The target is the DUF4398 domain-containing protein from Ectothiorhodosinus mongolicus.

Target sequence: MTAPVQEMSNARQTIQAARDAGAKTHAPEMLEQAEQLLQQASQELEEGDYISARNSALKAKQEAIQARQNALQKKQNE

Starting minibinder sequence: SLFTELSPEDQAEFSAYLSANLEERLAAGGLPGVTEDDLPNLSDEDTKTANRVFDEAILAFKAEKAQ

Predicted structure:
């Protein structure tokens, strides 16, 4: 169903949603981890490590989802 | 890699091309019954096989585009 580029695109969109939720302020380490995982996926894709690239992109998306949720919770608890 | 040599437009088109037949190509390459959900959990040996299957699919895609 999903090729490495599709998962990287999904991760990019999820990172932007996390930024929109305030993750730069409220969950900066998770947001940075998500961005690092997406850059790792890009390097793996360049090397022809397509399975690894897909997996790294999926992990980036998962971290960005968590960063977004943590940011939203911190806003509500302030 | 063979994928990154494609233009961005061809990369998107290849992604649709591969999605339509990924499980068949994996089976033909020696990974029968492997689904997309299994890909994160492959052994190192099966990962190498899957990457080769991807490269072969890229070559097939390019050959079809050249016709």

All structures and changes in binding described here come from computation, not from experiment.

## Design 1

Q: What does T47I, in the binder's third helix, do to binding?

A: It is predicted to improve binding, and this design becomes the parent, on which further mutations are made. Both threonine and isoleucine rest against target Ile51. Isoleucine keeps the branched shape but has no hydroxyl, which probably suits this hydrophobic partner better.

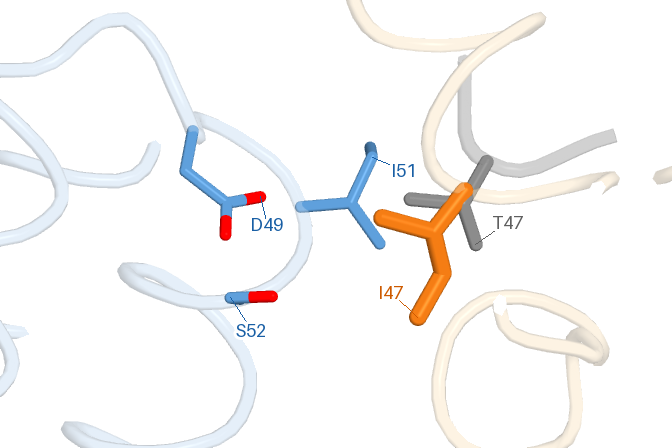
T47I near target Asp49, Ile51 and Ser52, with the old side chain gray, the new one orange and target residues blue. Each close-up shows one of several predicted models, with close polar atoms joined by dashes; some don't hold up in repeat predictions, and the text doesn't count them.

## Design 2

Q: How does L39K, in the binder's second helix, fare?

A: The model finds it far less likely to bind, so the parent stays. Leu39 lies against target Ile51 and Arg54, whereas lysine keeps only Ile51, perhaps because arginine repels its positive charge. Binder Glu36 also loses its hydrogen bond to the backbone of target Thr2.

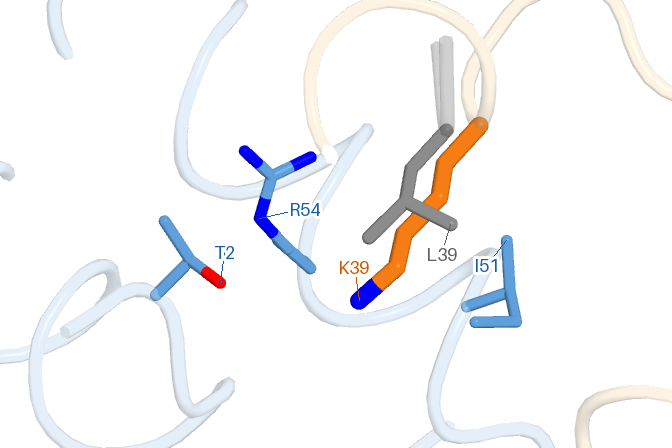
L39K with target Thr2, Ile51 and Arg54.

## Design 3

Q: What follows from F3Y in the binder's opening loop?

A: The mutation is predicted to be tolerated, with no clear gain, and is not kept. Either ring meets target Val5, Leu45 and Tyr50, and the backbone hydrogen bond to Tyr50 survives. Nearby, binder Leu2 gains a backbone hydrogen bond to that tyrosine, while binder Ser1 stops packing against target Glu46.

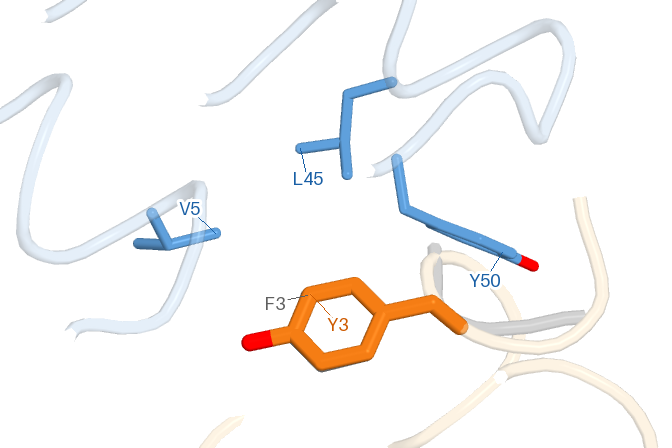
F3Y with target Val5, Leu45 and Tyr50.

## Design 4

Q: L22K puts a lysine in the binder's first helix. What is the result?

A: It is predicted to impair binding and is dropped. Leucine touches target Met1, but lysine finds no lasting partner, and binder Leu39 comes away from target Ile51. A charged side chain is probably a poor match for the nonpolar methionine.

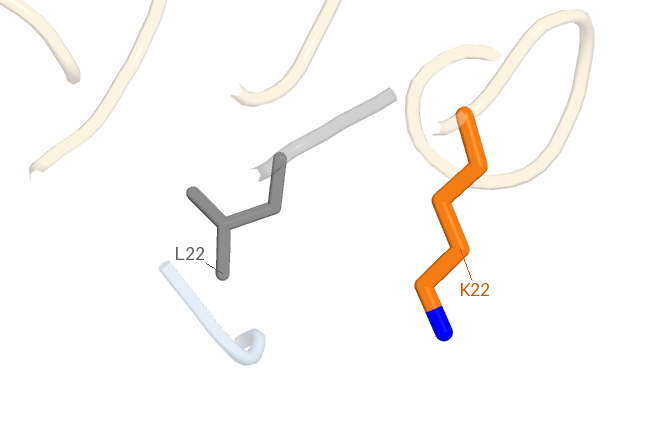
L22K with the old binder overlaid on the new pose, and no target residue near enough to be drawn.

## Design 5

Q: How does L2S, in the binder's opening loop, compare with the parent?

A: It is predicted to be very damaging, so Leu2 stays. The leucine only grazes target Tyr50, yet with serine the model cannot place the binder reliably. So slight a contact does not explain the loss, though leucine may help hold the loop in shape.

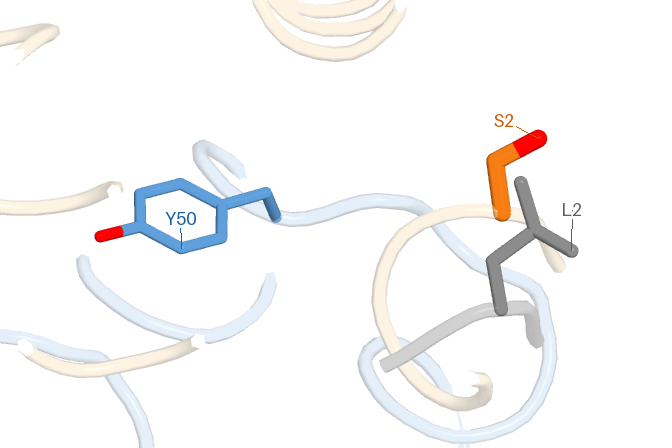
L2S with target Tyr50.

## Design 6

Q: What happens with S1N at the binder's N-terminus?

A: By the model, the design is less likely to bind, and it is set aside. Ser1 hydrogen-bonds to the backbones of target Leu45 and Glu46 and nestles against Glu46 and Tyr50. Asparagine keeps Leu45 and Tyr50 and reaches Gly48, but gives up Glu46. Binder Phe3 and Thr4 lose contacts too, suggesting that the larger residue displaces the loop.

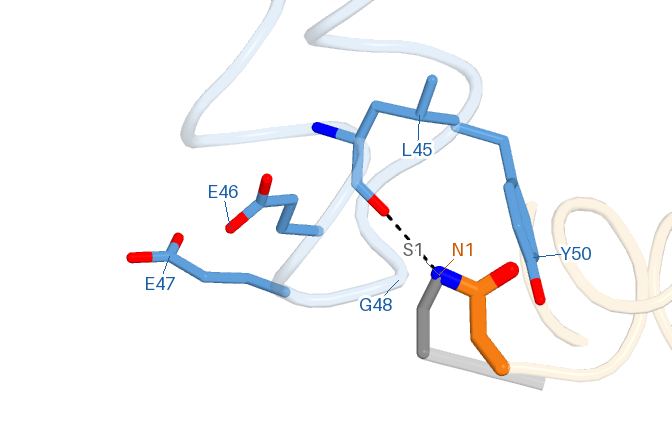
S1N with target Leu45, Glu46, Gly48 and Tyr50.

## Design 7

Q: I47L swaps one isomer for another in the binder's third helix. What is the effect?

A: It is predicted to impair binding severely, and Ile47 remains. Leucine still meets target Ile51, but binder Asn51 loses its hydrogen bond to target Asp49. Shape seems to matter alongside hydrophobicity, since isoleucine branches closer to the backbone than leucine does.

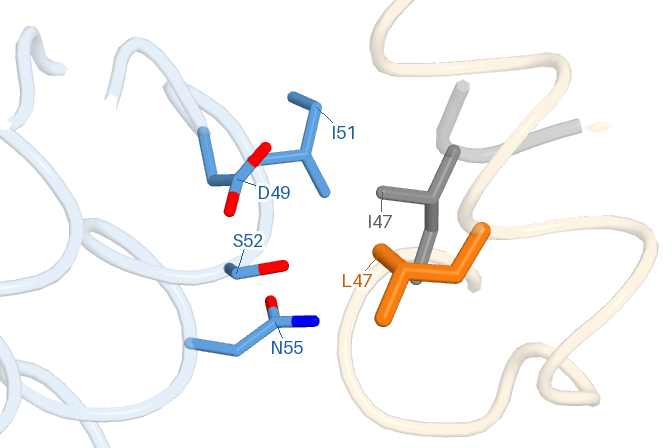
I47L with target Asp49, Ile51, Ser52 and Asn55.

## Design 8

Q: What does D55S do in the binder's third helix?

A: The mutation is predicted to be damaging and is discarded. Asp55 lies against target Tyr50 and hydrogen-bonds to it, while the shorter serine merely brushes target Gly48. Binder Ser1 and Phe3 also lose interactions with Tyr50, and new contacts from binder Phe14 and Asn51 do not compensate. Aspartate may hold the tyrosine where the opening loop can use it.

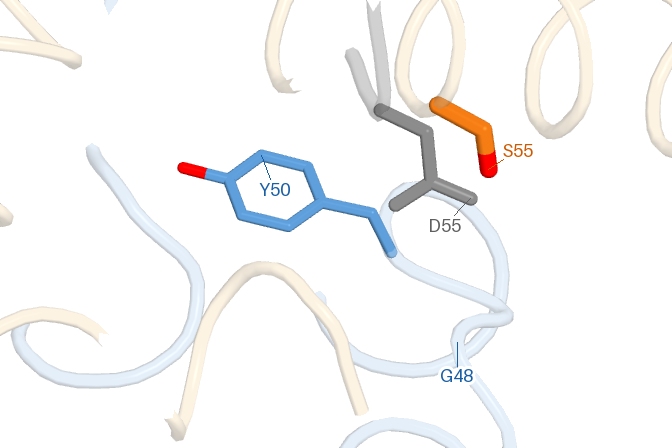
D55S with target Gly48 and Tyr50.

## Design 9

Q: How does T4W, in the binder's opening loop, turn out?

A: Binding is predicted to be impaired, so the parent keeps Thr4. Tryptophan contacts target Leu45 and Glu46, just as threonine does. Binder Glu36 gains a hydrogen bond to the backbone of target Met1, but binder Ser1 no longer rests against Glu46. The bulky ring finds no new partner and may crowd the loop.

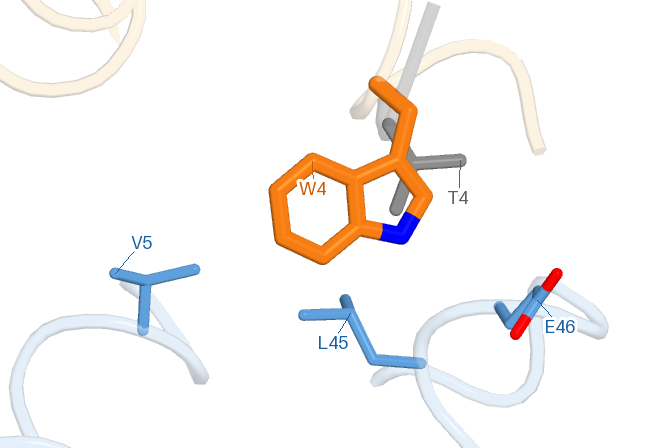
T4W with target Val5, Leu45 and Glu46.

## Design 10

Q: E36M removes a charge from the binder's second helix. What follows?

A: Predicted binding is about the same, and the parent stands. Glu36 forms a salt bridge with target Arg54, hydrogen-bonds to Thr2 and touches Met1. Methionine leans on Thr2 and makes a backbone hydrogen bond to Arg54, which may offset the loss of those interactions. Binder Leu22 also parts from target Met1.

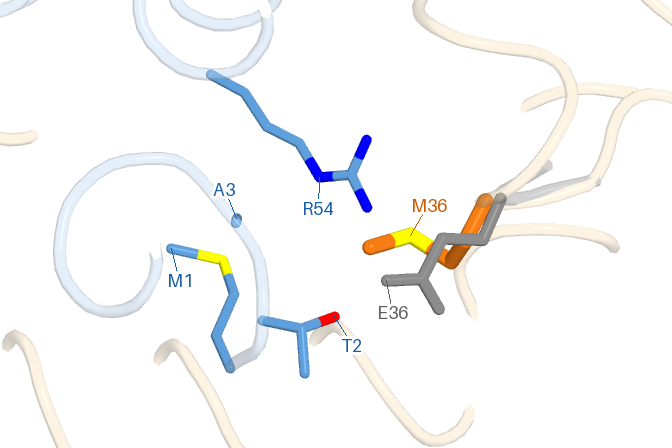
E36M with target Met1, Thr2, Ala3 and Arg54.

## Design 11

Q: What is the effect of S1E at the binder's N-terminus?

A: It is predicted to be highly damaging and is not carried forward. Serine fits against target Leu45, Glu46 and Tyr50, whereas glutamate leaves the model with no dependable bound arrangement. Together with S1N, this suggests that the site favors a small side chain.

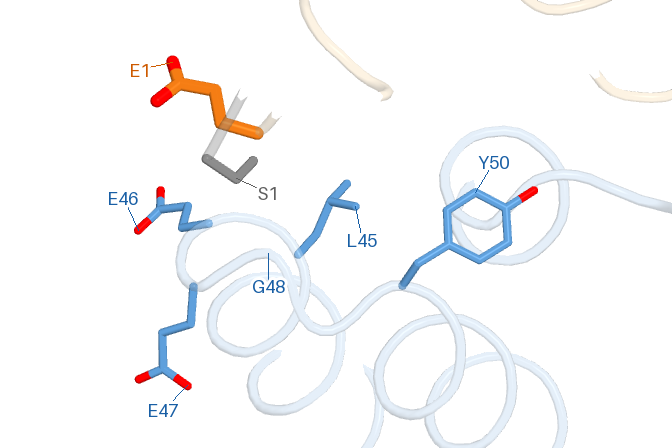
S1E with target Leu45, Glu46, Glu47 and Tyr50.

## Design 12

Q: How does L42W, in the loop before the binder's third helix, fare?

A: The model rates it less likely to bind, so Leu42 stays. Leucine only skims target Ile51. Tryptophan makes fuller contact, but binder Leu39 loses its hold on that same residue, so the ring may simply displace a neighbor.

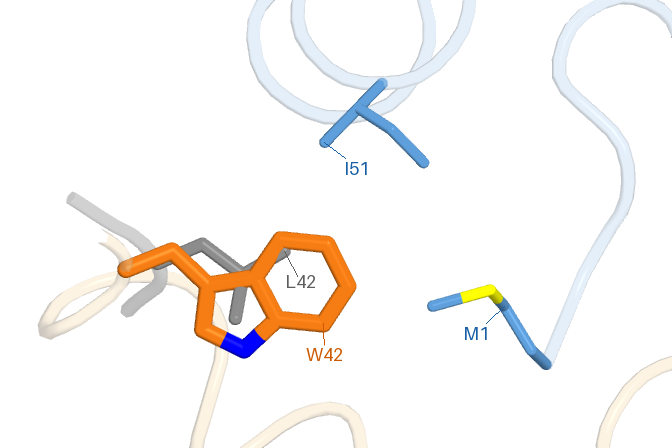
L42W with target Met1 and Ile51.

## Design 13

Q: How does L18W, in the binder's first helix, fare?

A: It is predicted to be advantageous, making T47I/L18W the parent. Leucine scarcely reaches target Met1, while tryptophan settles against target Ala3. Binder Ser15 now touches target Gln6, and binder Ser19 hydrogen-bonds to Gln6 and the backbone of Ala3. The larger ring appears to help this helix engage the target's N-terminal segment.

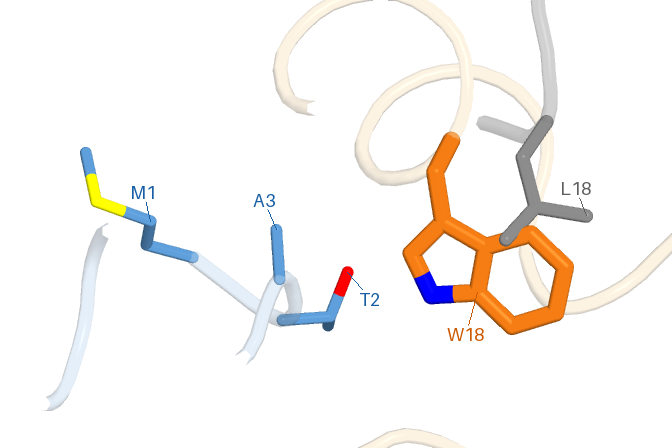
L18W with target Met1, Thr2 and Ala3.

## Design 14

Q: I58V shortens a side chain in the binder's third helix. What changes?

A: The mutation is predicted to be neutral and is not adopted. Isoleucine makes only glancing contact with target Tyr50, and valine has no consistent partner, so there seems to be little to lose here.

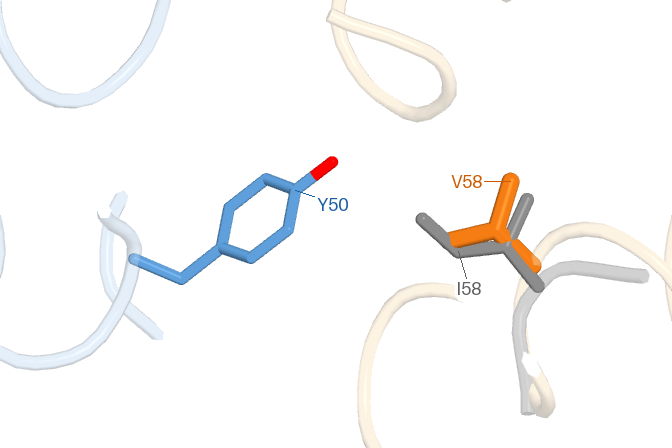
I58V with target Tyr50.

## Design 15

Q: What does L42V do in the loop before the binder's third helix?

A: It is predicted to impair binding greatly, and the parent is retained. With valine, the model cannot settle on a position for the binder. Leucine's faint contact with target Ile51 does not account for this. As both larger and smaller replacements do worse, Leu42 may support the binder's own fold.

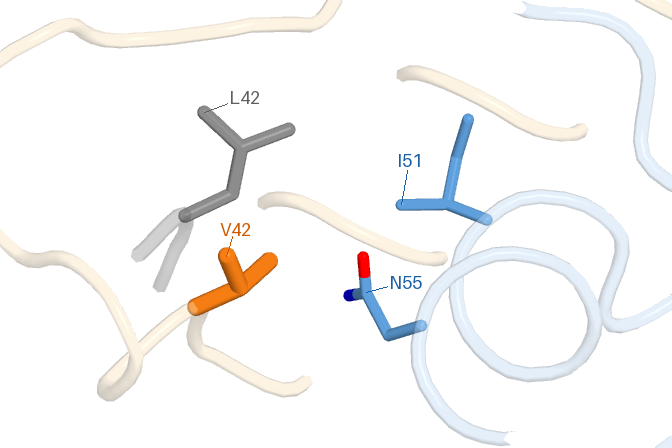
L42V overlaid on the earlier design's pose, with target Ile51 and Asn55.

## Design 16

Q: What comes of F54P in the binder's third helix?

A: The design is much less likely to bind, by the model, and is dropped. Phe54 sits against target Pro4 and Tyr50, while the proline variant yields no trustworthy complex. Proline both removes the aromatic ring and tends to break helices, and either effect could be responsible.

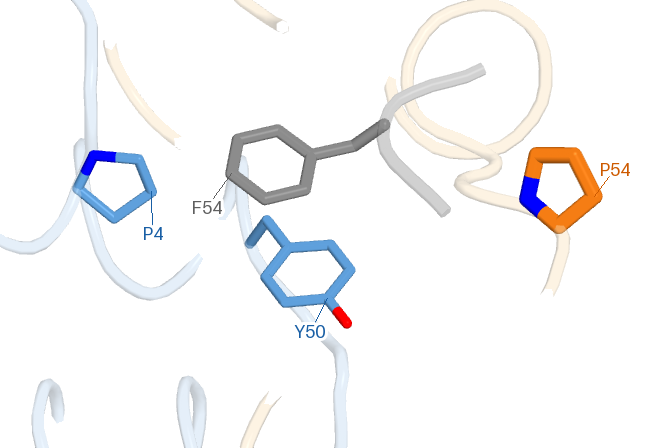
F54P overlaid on the earlier design's pose, with target Pro4 and Tyr50.

## Design 17

Q: What happens with L22F in the binder's first helix?

A: It is predicted to improve binding greatly, and T47I/L18W/L22F becomes the parent. With Trp18 present, Leu22 has no stable target contact, but phenylalanine reaches target Thr2. Binder Trp18 and Leu39 also close in on Thr2. This tighter fit may outweigh two apparent costs: binder Ser19 loses its hydrogen bond to the backbone of target Ala3, and binder Glu36 comes near the like-charged target Glu7.

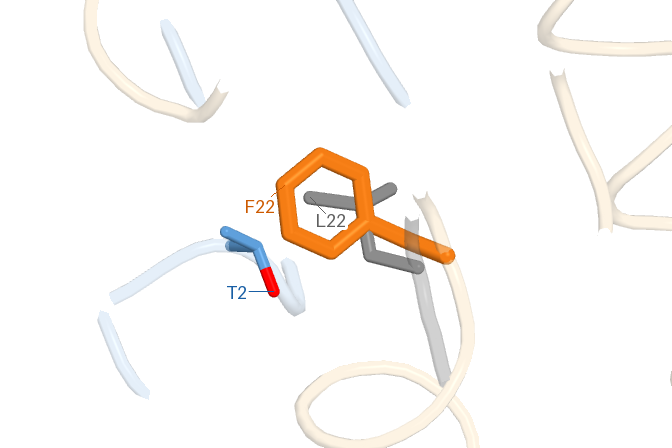
L22F with target Thr2.

## Design 18

Q: How does E36M, in the binder's second helix, behave in this parent?

A: Here it is predicted to be very damaging, so Glu36 stays. Methionine keeps contact with target Thr2 but forfeits the salt bridge to Arg54 and the hydrogen bond to the Met1 backbone. Binder Ser15, Trp18 and Ser19 lose their contacts with target Ala3 and Gln6, although binder Leu2 gains a backbone hydrogen bond to target Tyr50. The mutation is neutral in Design 10, so the remodelled first helix may depend on glutamate as an anchor.

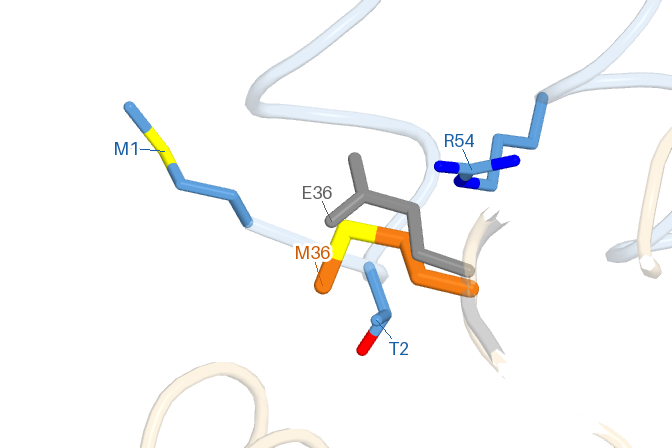
E36M with target Met1, Thr2 and Arg54.

## Design 19

Q: What is the result of F22T in the binder's first helix?

A: It is predicted to be tolerated, roughly matching the parent, which keeps Phe22. Threonine contacts target Met1 instead of Thr2. Binder Trp18 leaves Thr2, and binder Ser19 trades hydrogen bonds with target Thr2 and Gln6 for bonds to the Met1 backbone. Binder Glu36 gains one to the Thr2 backbone. This end of the target seems to allow alternative fits, so position 22 need not be aromatic.

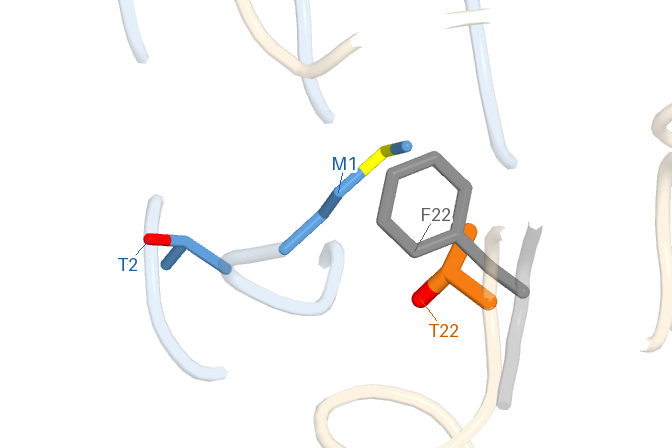
F22T with target Met1 and Thr2.

## The final design

The best design is T47I/L18W/L22F, from Design 17. The model finds it far more likely to bind than the starting design and is confident in its interface.

Final sequence: SLFTELSPEDQAEFSAYWSANFEERLAAGGLPGVTEDDLPNLSDEDIKTANRVFDEAILAFKAEKAQ

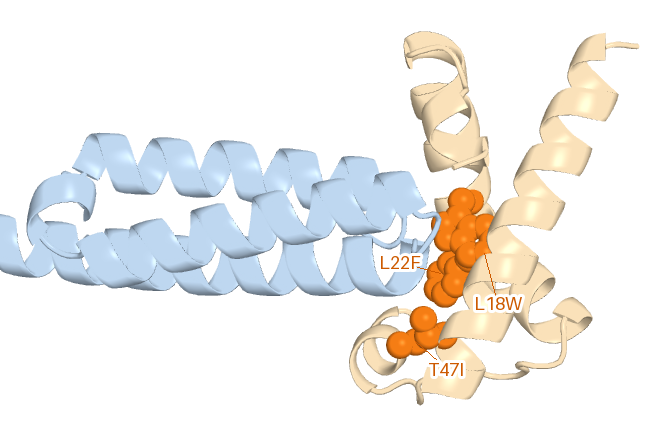
The final complex, with the target pale blue, the binder pale orange and the side chains that differ from the start as orange spheres.

## What this target wants from a binder

The predictions favor a binder that surrounds target Tyr50. In the binder's opening loop, that means a small Ser1 bonded to the target backbone, an aromatic ring at position 3 and a compact Thr4. In the third helix, Phe54 supplies a nonpolar surface while Asn51 and Asp55 supply hydrogen bonds. Against target Ile51, binder position 47 favors isoleucine over both threonine and leucine.

At the target's N-terminal segment, the model prefers tryptophan at binder position 18 and phenylalanine or threonine at 22. Near target Arg54, it favors the binder's nonpolar Leu39 and acidic Glu36, the latter especially once Trp18 and Phe22 are present.

The predictions argue against lysine at binder positions 22 and 39, extra bulk at 1 and 4, proline at 54 and serine at 55. They also favor keeping binder Leu2 and Leu42, which hardly contact the target yet are costly to replace.